Mutating a nanobody against a DUF3139 domain-containing protein

The target is a DUF3139 domain-containing protein from Eubacteriales: MKGDAVKKYWKRIMVGVTFLVIAWTALKPEYRVVFQLRSSGRDYTETMVCVVVKHVWLKKQLDKTADEVVREHRRINYDTPTNEITLIFYRSMKDFDNGIGWKQYTYRADGNEVELIAEDSWP

The starting nanobody, numbered sequentially along its chain like the target: QVQLVESGGRLVQTGGSLRLSCAASGDISSIVIMGWFRQAPGKEREFVAAIYRKSGEAYYADSVAGRFTISRDNAKNTVALQMNSLKPEDTAIYYCAAFTFTDLETLAPYWGQGTQVTVSS

Folding the sequences together gives this model.
């Protein structure tokens, strides 16, 4: 008799979990490059890339997003090499408009592969 | 629409100082970032300095860091570039830029006509 009540609650839990999984997969992390600046010195070129993210809440998601942004930027800009790429992440366009950054990642991009060399947080 | 008018470019001696100004008019509320770019003969336009309109946070190219200072006056909708310790390599046409929101939630530039800065030996 109590086993039937547990199965009912478990089905309700499973339906709730299924909704959460569906919502989570439908809310995939997205990003948009909204601005970038390239600055060249005599022997050193650096690029700042401003990125607004959507559906990114955890550091692990942001780390993966940062790697993807750098990879895509290098693919698109293969004929305009840069020594260093700095990503500045913003949680919203409003935050970008107000200059309120979330996280900054700095990558060395001199070679065939990129290397994360620094990350900093804003408030 | 945003209109930008630069002023202040002239001939100066090496080691001298010069202040450029840029006045913005039109849809000011759409401006997120203002800045200065320059183009020397035979070269591509390059970034010099930028400032967020609201926060005042500023960014500089390595070639000018420590010598140039960007500032803004939101009451007058102007941005200024104080250029100190000028070198012949700073000779260029200096363009004011305003980066504004688009319908695609990205920034797009408006450019001024440019002002000539010439640094003599």
């Amino acid at each position: 008799m109590k086993g039937d009540a547990v199965k009912k609650y478990w089905k309700r839990i499973m339906v709730g979990v299924t909704f959460l999984v569906i919502a989570w997969t439908a809310l995939k992390p997205e990003y948009r490059v909204v601005f970038q600046l390239r600055s060249s010195g005599r022997d050193y070129t650096e690029t700042m890339v401003c990125v607004v993210v959507k559906h990114v809440w955890l550091k692990k998601q942001l780390d993966k997003t940062a790697d993807e942004v750098v990879r895509e930027h290098r693919r698109i800009n293969y004929d305009t090499p840069t020594n260093e790429i700095t990503l500045i992440f913003y949680r919203s366009m409003k935050d970008f408009d107000n200059g309120i950054g979330w996280k900054q990642y700095t990558y060395r991009a001199d070679g065939n592969e990129v290397e994360l060399i620094a990350e900093d947080s804003w408030p | 629409q945003v209109q930008l008018v630069e002023s202040g470019g002239r001939l100066v001696q090496t080691g001298g100082s010069l202040r450029l100004s840029c006045a913005a008019s039109g849809d000011i509320s759409s401006i997120v970032i203002m800045g200065w770019f320059r183009q020397a003969p035979g070269k591509e336009r390059e970034f010099v300095a930028a400032i967020y309109r609201k926060s005042g946070e500023a960014y500089y190219a390595d070639s000018v860091a420590g010598r140039f200072t960007i500032s803004r006056d939101n009451a007058k909708n102007t941005v200024a570039l104080q250029m100190n310790s000028l070198k012949p390599e700073d000779t260029a046409i200096y363009y004011c830029a305003a980066f504004t929101f688009t319908d695609l939630e990205t920034l797009a530039p408006y450019w001024g006509q440019g002002t000539q800065v010439t640094v003599s030996s």

All structures and all gains or losses in binding are computed predictions, unconfirmed by measurement.

The first step, I33F+T106R, is expected to hurt relative to the starting design. In CDR1, I33 rests against the target's F35 and F96, while T106 in CDR3 only grazes the target's R32, V33 and V34. The variant cannot be placed reliably on the target. Phenylalanine may crowd the aromatic pair, or arginine may be repelled by the target's R32. The start remains the running best.

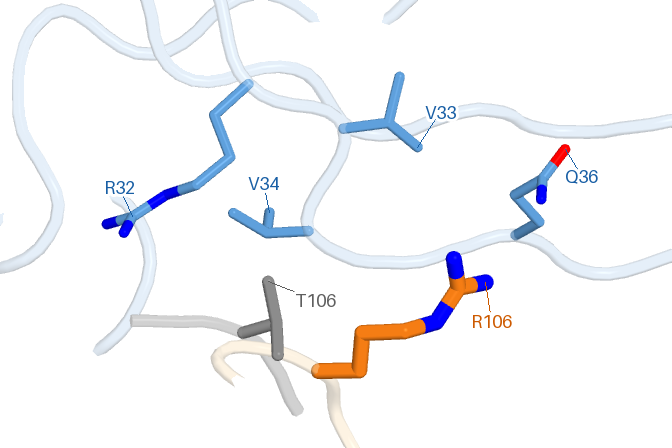
T106R near the target's R32, V33, V34 and Q36, with the old side chain gray, the new one orange and target residues blue. Each close-up shows one of several predicted models, with close polar atoms joined by dashes; the discussion ignores those that don't recur across predictions.

V32R+T106V is computed to be unfavorable. V32 in CDR1 lies against the target's F96 and D97, and the variant yields no dependable complex. Arginine might pair with D97, but it also replaces a compact nonpolar group beside a ring. Its effect cannot be separated from the loss of the T106 hydroxyl, and both mutations are dropped.

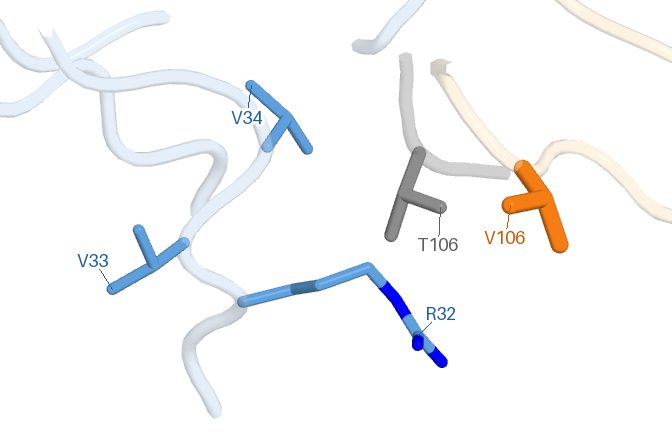
T106V, overlaid on the earlier complex, near the target's R32, V33 and V34.

Next, E57K is expected to help. The CDR2 glutamate hardly reaches the target's G99, whereas lysine lies along the target's W122 and hydrogen-bonds to the backbone of P123. T106 also settles against the target's V34. Lysine's long hydrocarbon stem and terminal hydrogen-bond donor plausibly suit a ring with a backbone acceptor beside it. This design becomes the running best.

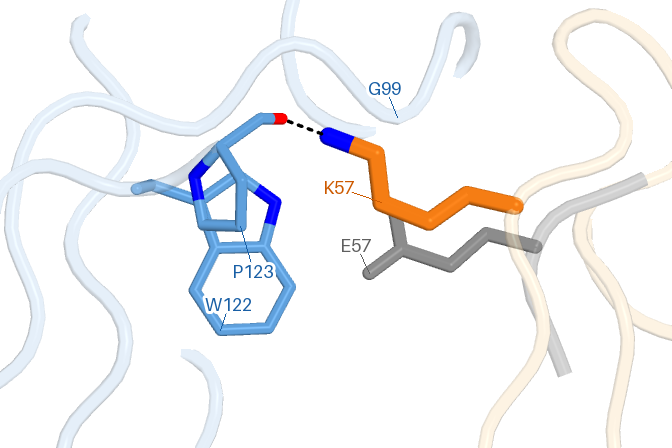
E57K with the target's G99, W122 and P123.

F99L is expected to hurt badly. F99 in CDR3 meets the target's F35, and with leucine no convincing bound arrangement emerges. Leucine is still hydrophobic, so the size and flat shape of the ring probably matter. F99 stays.

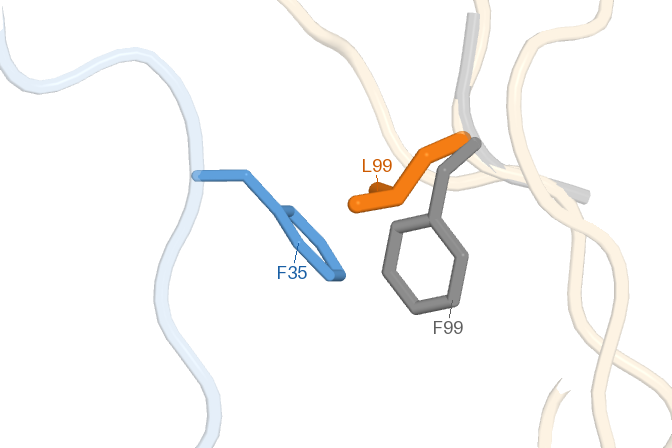
F99L, overlaid on the earlier complex, beside the target's F35.

E105V+T106K, in CDR3, is computed to be strongly unfavorable. In the running best, E105 touches the target's M93 and T106 its V34, but the variant's placement is uncertain. Removing an acid and adding a base could be costly near the target's R32, though neither mutation is tested alone. The pair is discarded.

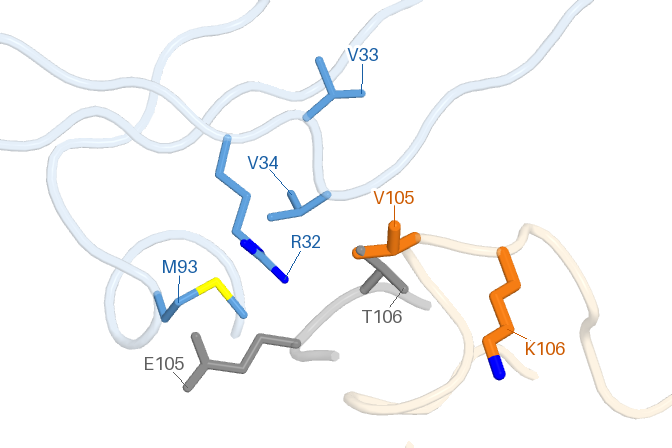
E105V+T106K, overlaid on the earlier complex, with the target's R32, V33, V34 and M93.

A large loss is expected from I33T+L107M. I33 and the CDR3 residue L107 both press on the target's F35 and F96, and L107 also forms a backbone-to-backbone hydrogen bond with the target's V34. No reliable complex is found for the variant. A smaller, polar threonine and a more flexible methionine may together loosen the cover over those rings, and neither is kept.

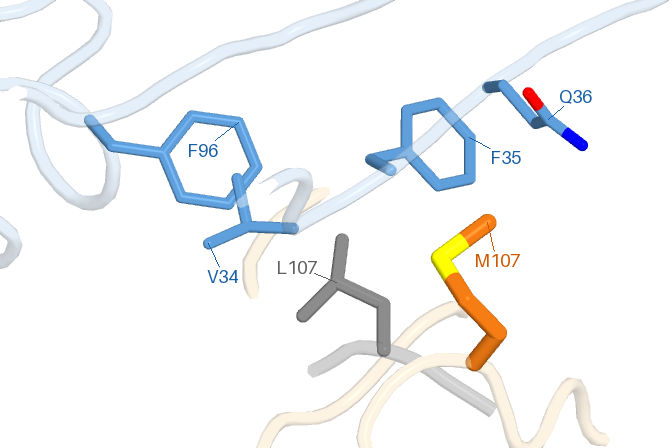
L107M, overlaid on the earlier complex, with the target's V34, F35, Q36 and F96.

Y59F is computed to be favorable. In the running best, this CDR2 tyrosine leans on the target's W122, while phenylalanine contacts the target's L37 and M48 instead. Shedding the hydroxyl presumably lets the ring sit more comfortably among these nonpolar side chains. The running best now carries E57K+Y59F.

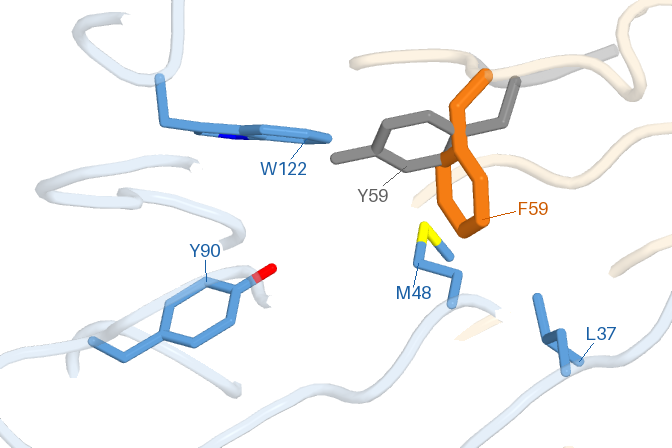
Y59F with the target's L37, M48, Y90 and W122.

F99K is expected to hurt severely. It swaps the ring that meets the target's F35 for a flexible, charged chain, and the nanobody no longer has a well-defined position. As with leucine, the lost ring is a likely cause, here perhaps compounded by a charge on a hydrophobic patch. F99 is retained.

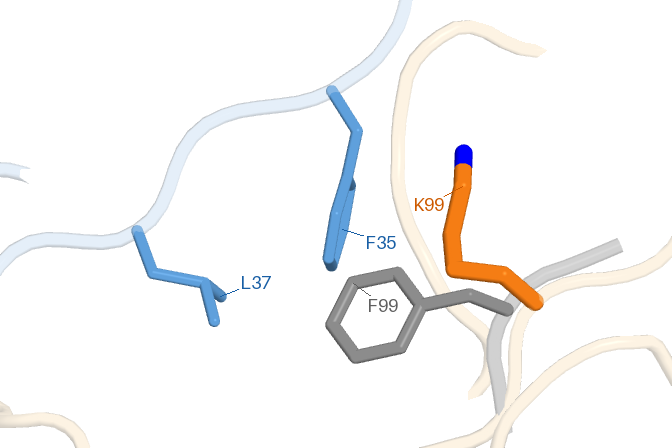
F99K, overlaid on the earlier complex, near the target's F35 and L37.

L104E is computed to be about neutral. Both leucine and glutamate at this CDR3 position hydrogen-bond to the target's R32 through their own backbone. The side chain apparently contributes little, and the new acid forms no salt bridge with the arginine. The running best keeps L104.

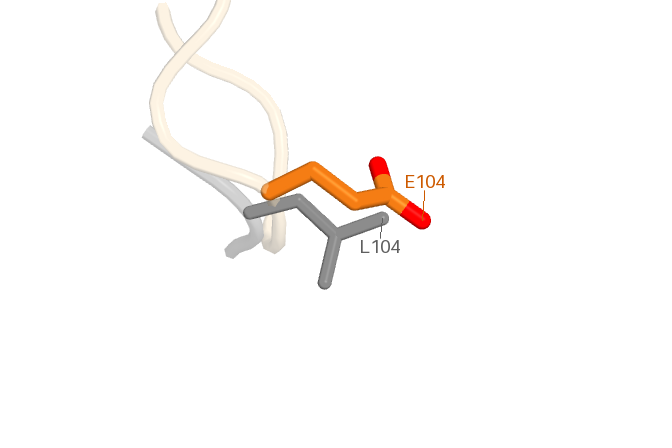
L104E, with no target residue near enough to be drawn.

For I33L+L107S, the computed effect is strongly unfavorable. Both residues that share the target's F35 and F96 change again, and the resulting complex is unreliable. Serine removes most of the nonpolar surface at 107, and leucine moves the branch point at 33. Either could spoil the fit, and both are set aside.

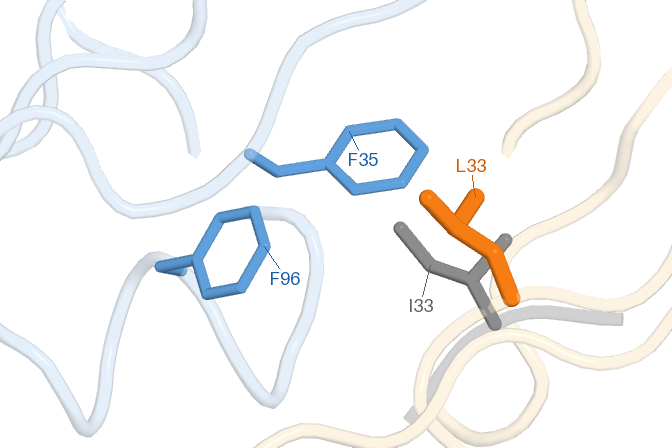
I33L beside the target's F35 and F96.

S55Y is expected to hurt. The CDR2 serine hydrogen-bonds to the backbone of the target's N98, whereas tyrosine only rests on the target's G99. This stretch of exposed backbone seems to reward hydrogen bonding more than contact with a ring. The mutation is not carried forward.

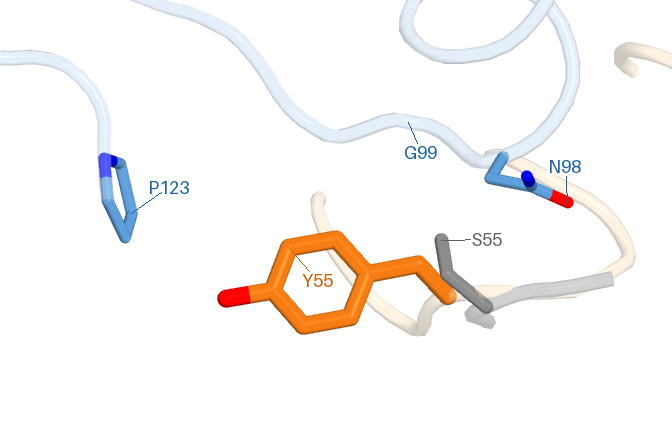
S55Y with the target's N98, G99 and P123.

Y52L is computed to be highly unfavorable. Y52 in CDR2 hydrogen-bonds to the target's Y90 and lies against its F96 and G99. Leucine has neither the hydroxyl nor the broad ring, which may be why the variant finds no clear seat on the target. Y52 stays.

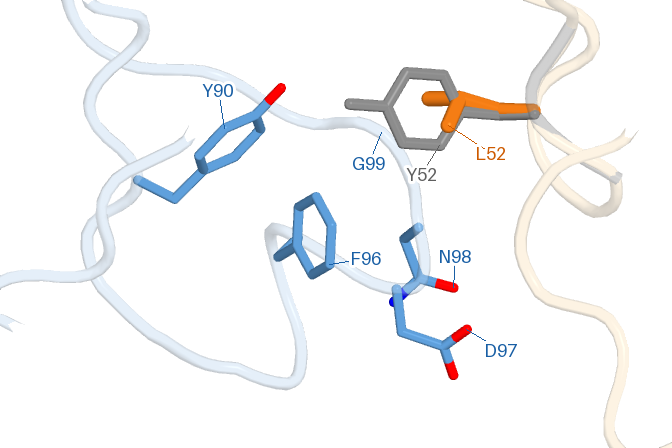
Y52L, overlaid on the earlier complex, with the target's Y90, F96, D97, N98 and G99.

Y52V+F99G is expected to hurt greatly. It removes the ring that reaches the target's Y90 and F96 along with the one that meets its F35, and no trustworthy complex results. This agrees with the single substitutions at both positions, although it cannot apportion the loss. The running best is unchanged.

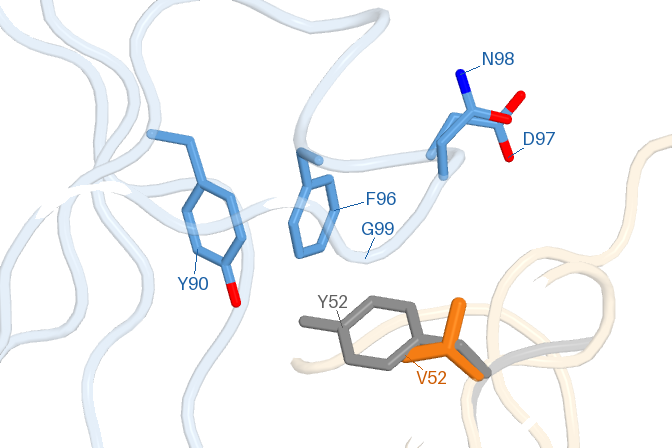
Y52V, overlaid on the earlier complex, with the target's Y90, F96, D97, N98 and G99.

L107V is computed to be unfavorable. Leucine covers the target's F35 and F96 and pairs with the backbone of its V34, but valine only brushes V34 and F96. The hydrogen bonds from K57 to the target's P123 and from L104 to its R32 also disappear. Leucine's particular reach and shape seem to hold CDR3 against the target strand, so it is kept.

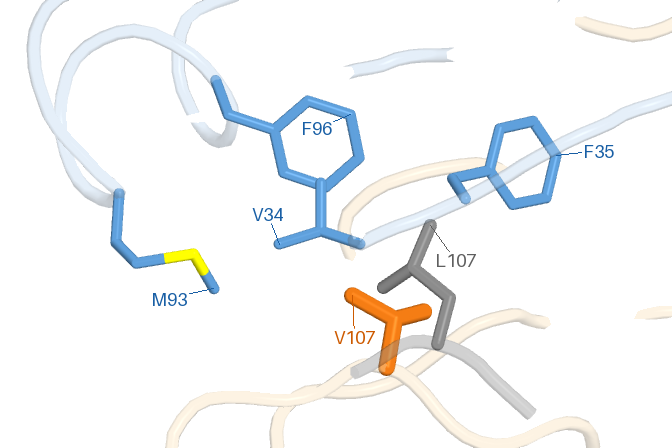
L107V with the target's V34, F35, M93 and F96.

A heavy penalty is expected for F99W. Tryptophan keeps the contact with the target's F35 and adds one with its L37. However, L104 and L107 lose their backbone hydrogen bonds to the target's R32 and V34, and L107 leaves the target's F96. The larger ring probably pushes CDR3 out of place, suggesting that the site fits phenylalanine specifically. The mutation is dropped.

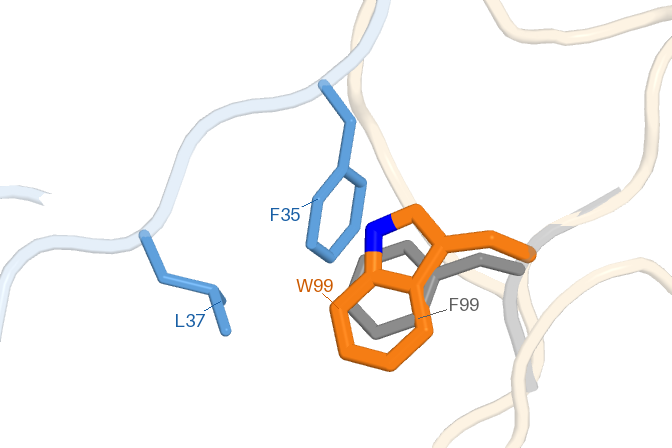
F99W with the target's F35 and L37.

A50W+S55R, in CDR2, is expected to help. A50 has no persistent contact, whereas tryptophan reaches the target's F35, L37, C50 and I88. Arginine gives up serine's bond to the target's N98, but hydrogen-bonds to the backbone of its G99, W122 and P123 and lies against W122. In the framework, the nanobody's E46 gains contact with the target's S39, and F47 with the target's R38 and E46. Meanwhile, K57 loses its hydrogen bond to the target's P123, and F59 leaves the target's L37. Filling a hydrophobic gap and adding backbone bonds could both contribute, but neither mutation is isolated. Both are carried forward.

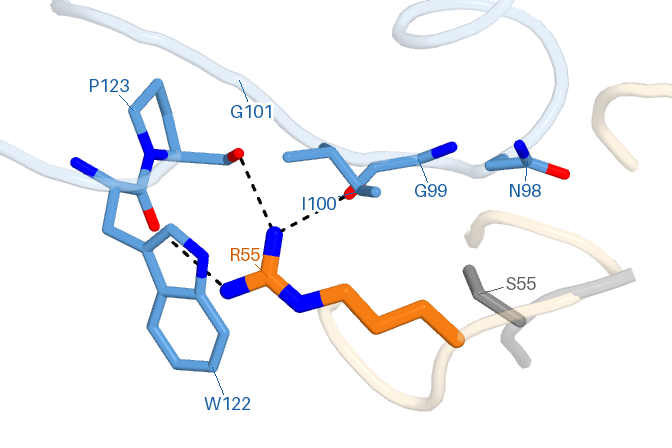
S55R with the target's N98, G99, I100, G101, W122 and P123.

The best design overall is A50W+S55R+E57K+Y59F, with a confidently modelled interface and far better predicted binding than the start: QVQLVESGGRLVQTGGSLRLSCAASGDISSIVIMGWFRQAPGKEREFVAWIYRKRGKAFYADSVAGRFTISRDNAKNTVALQMNSLKPEDTAIYYCAAFTFTDLETLAPYWGQGTQVTVSS

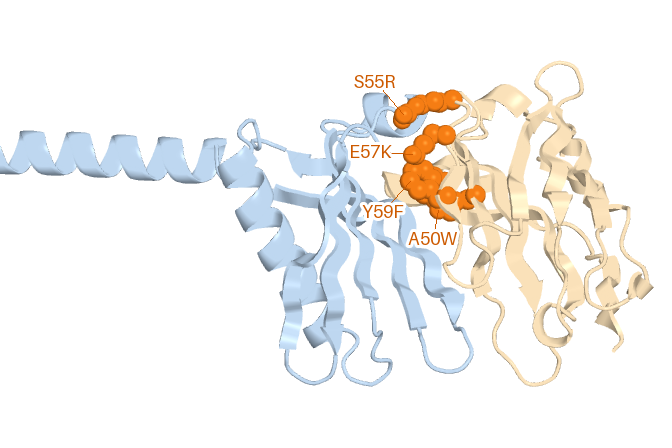
The final complex, with the target pale blue, the nanobody pale orange and the side chains that differ from the start as orange spheres.

The predictions favor close-fitting nonpolar cover over the target's F35 and F96, supplied by the nanobody's V32, I33, F99, F101 and L107. The clearest preferences are phenylalanine at 99, leucine at 107 and tyrosine at 52, whose hydroxyl reaches the target's Y90. The neighboring target patch of L37, M48, C50 and I88 takes aromatic side chains, with phenylalanine favored over tyrosine at 59 and tryptophan at 50 supported only together with R55.

At the rim, the predictions favor long, basic side chains: K57 and, with W50, R55 near the target's W122 and P123. The unmutated K54 forms a salt bridge with the target's D97, as E105 does with its R32 in the final model, while the side chain at 104 appears to matter little. They disfavor a smaller, larger or charged residue at 99, loss of the tyrosine at 52, a shorter chain at 107 and tyrosine at 55. Above all, they argue against new contacts that cost CDR3 its backbone hydrogen bonds to the target's R32 and V34.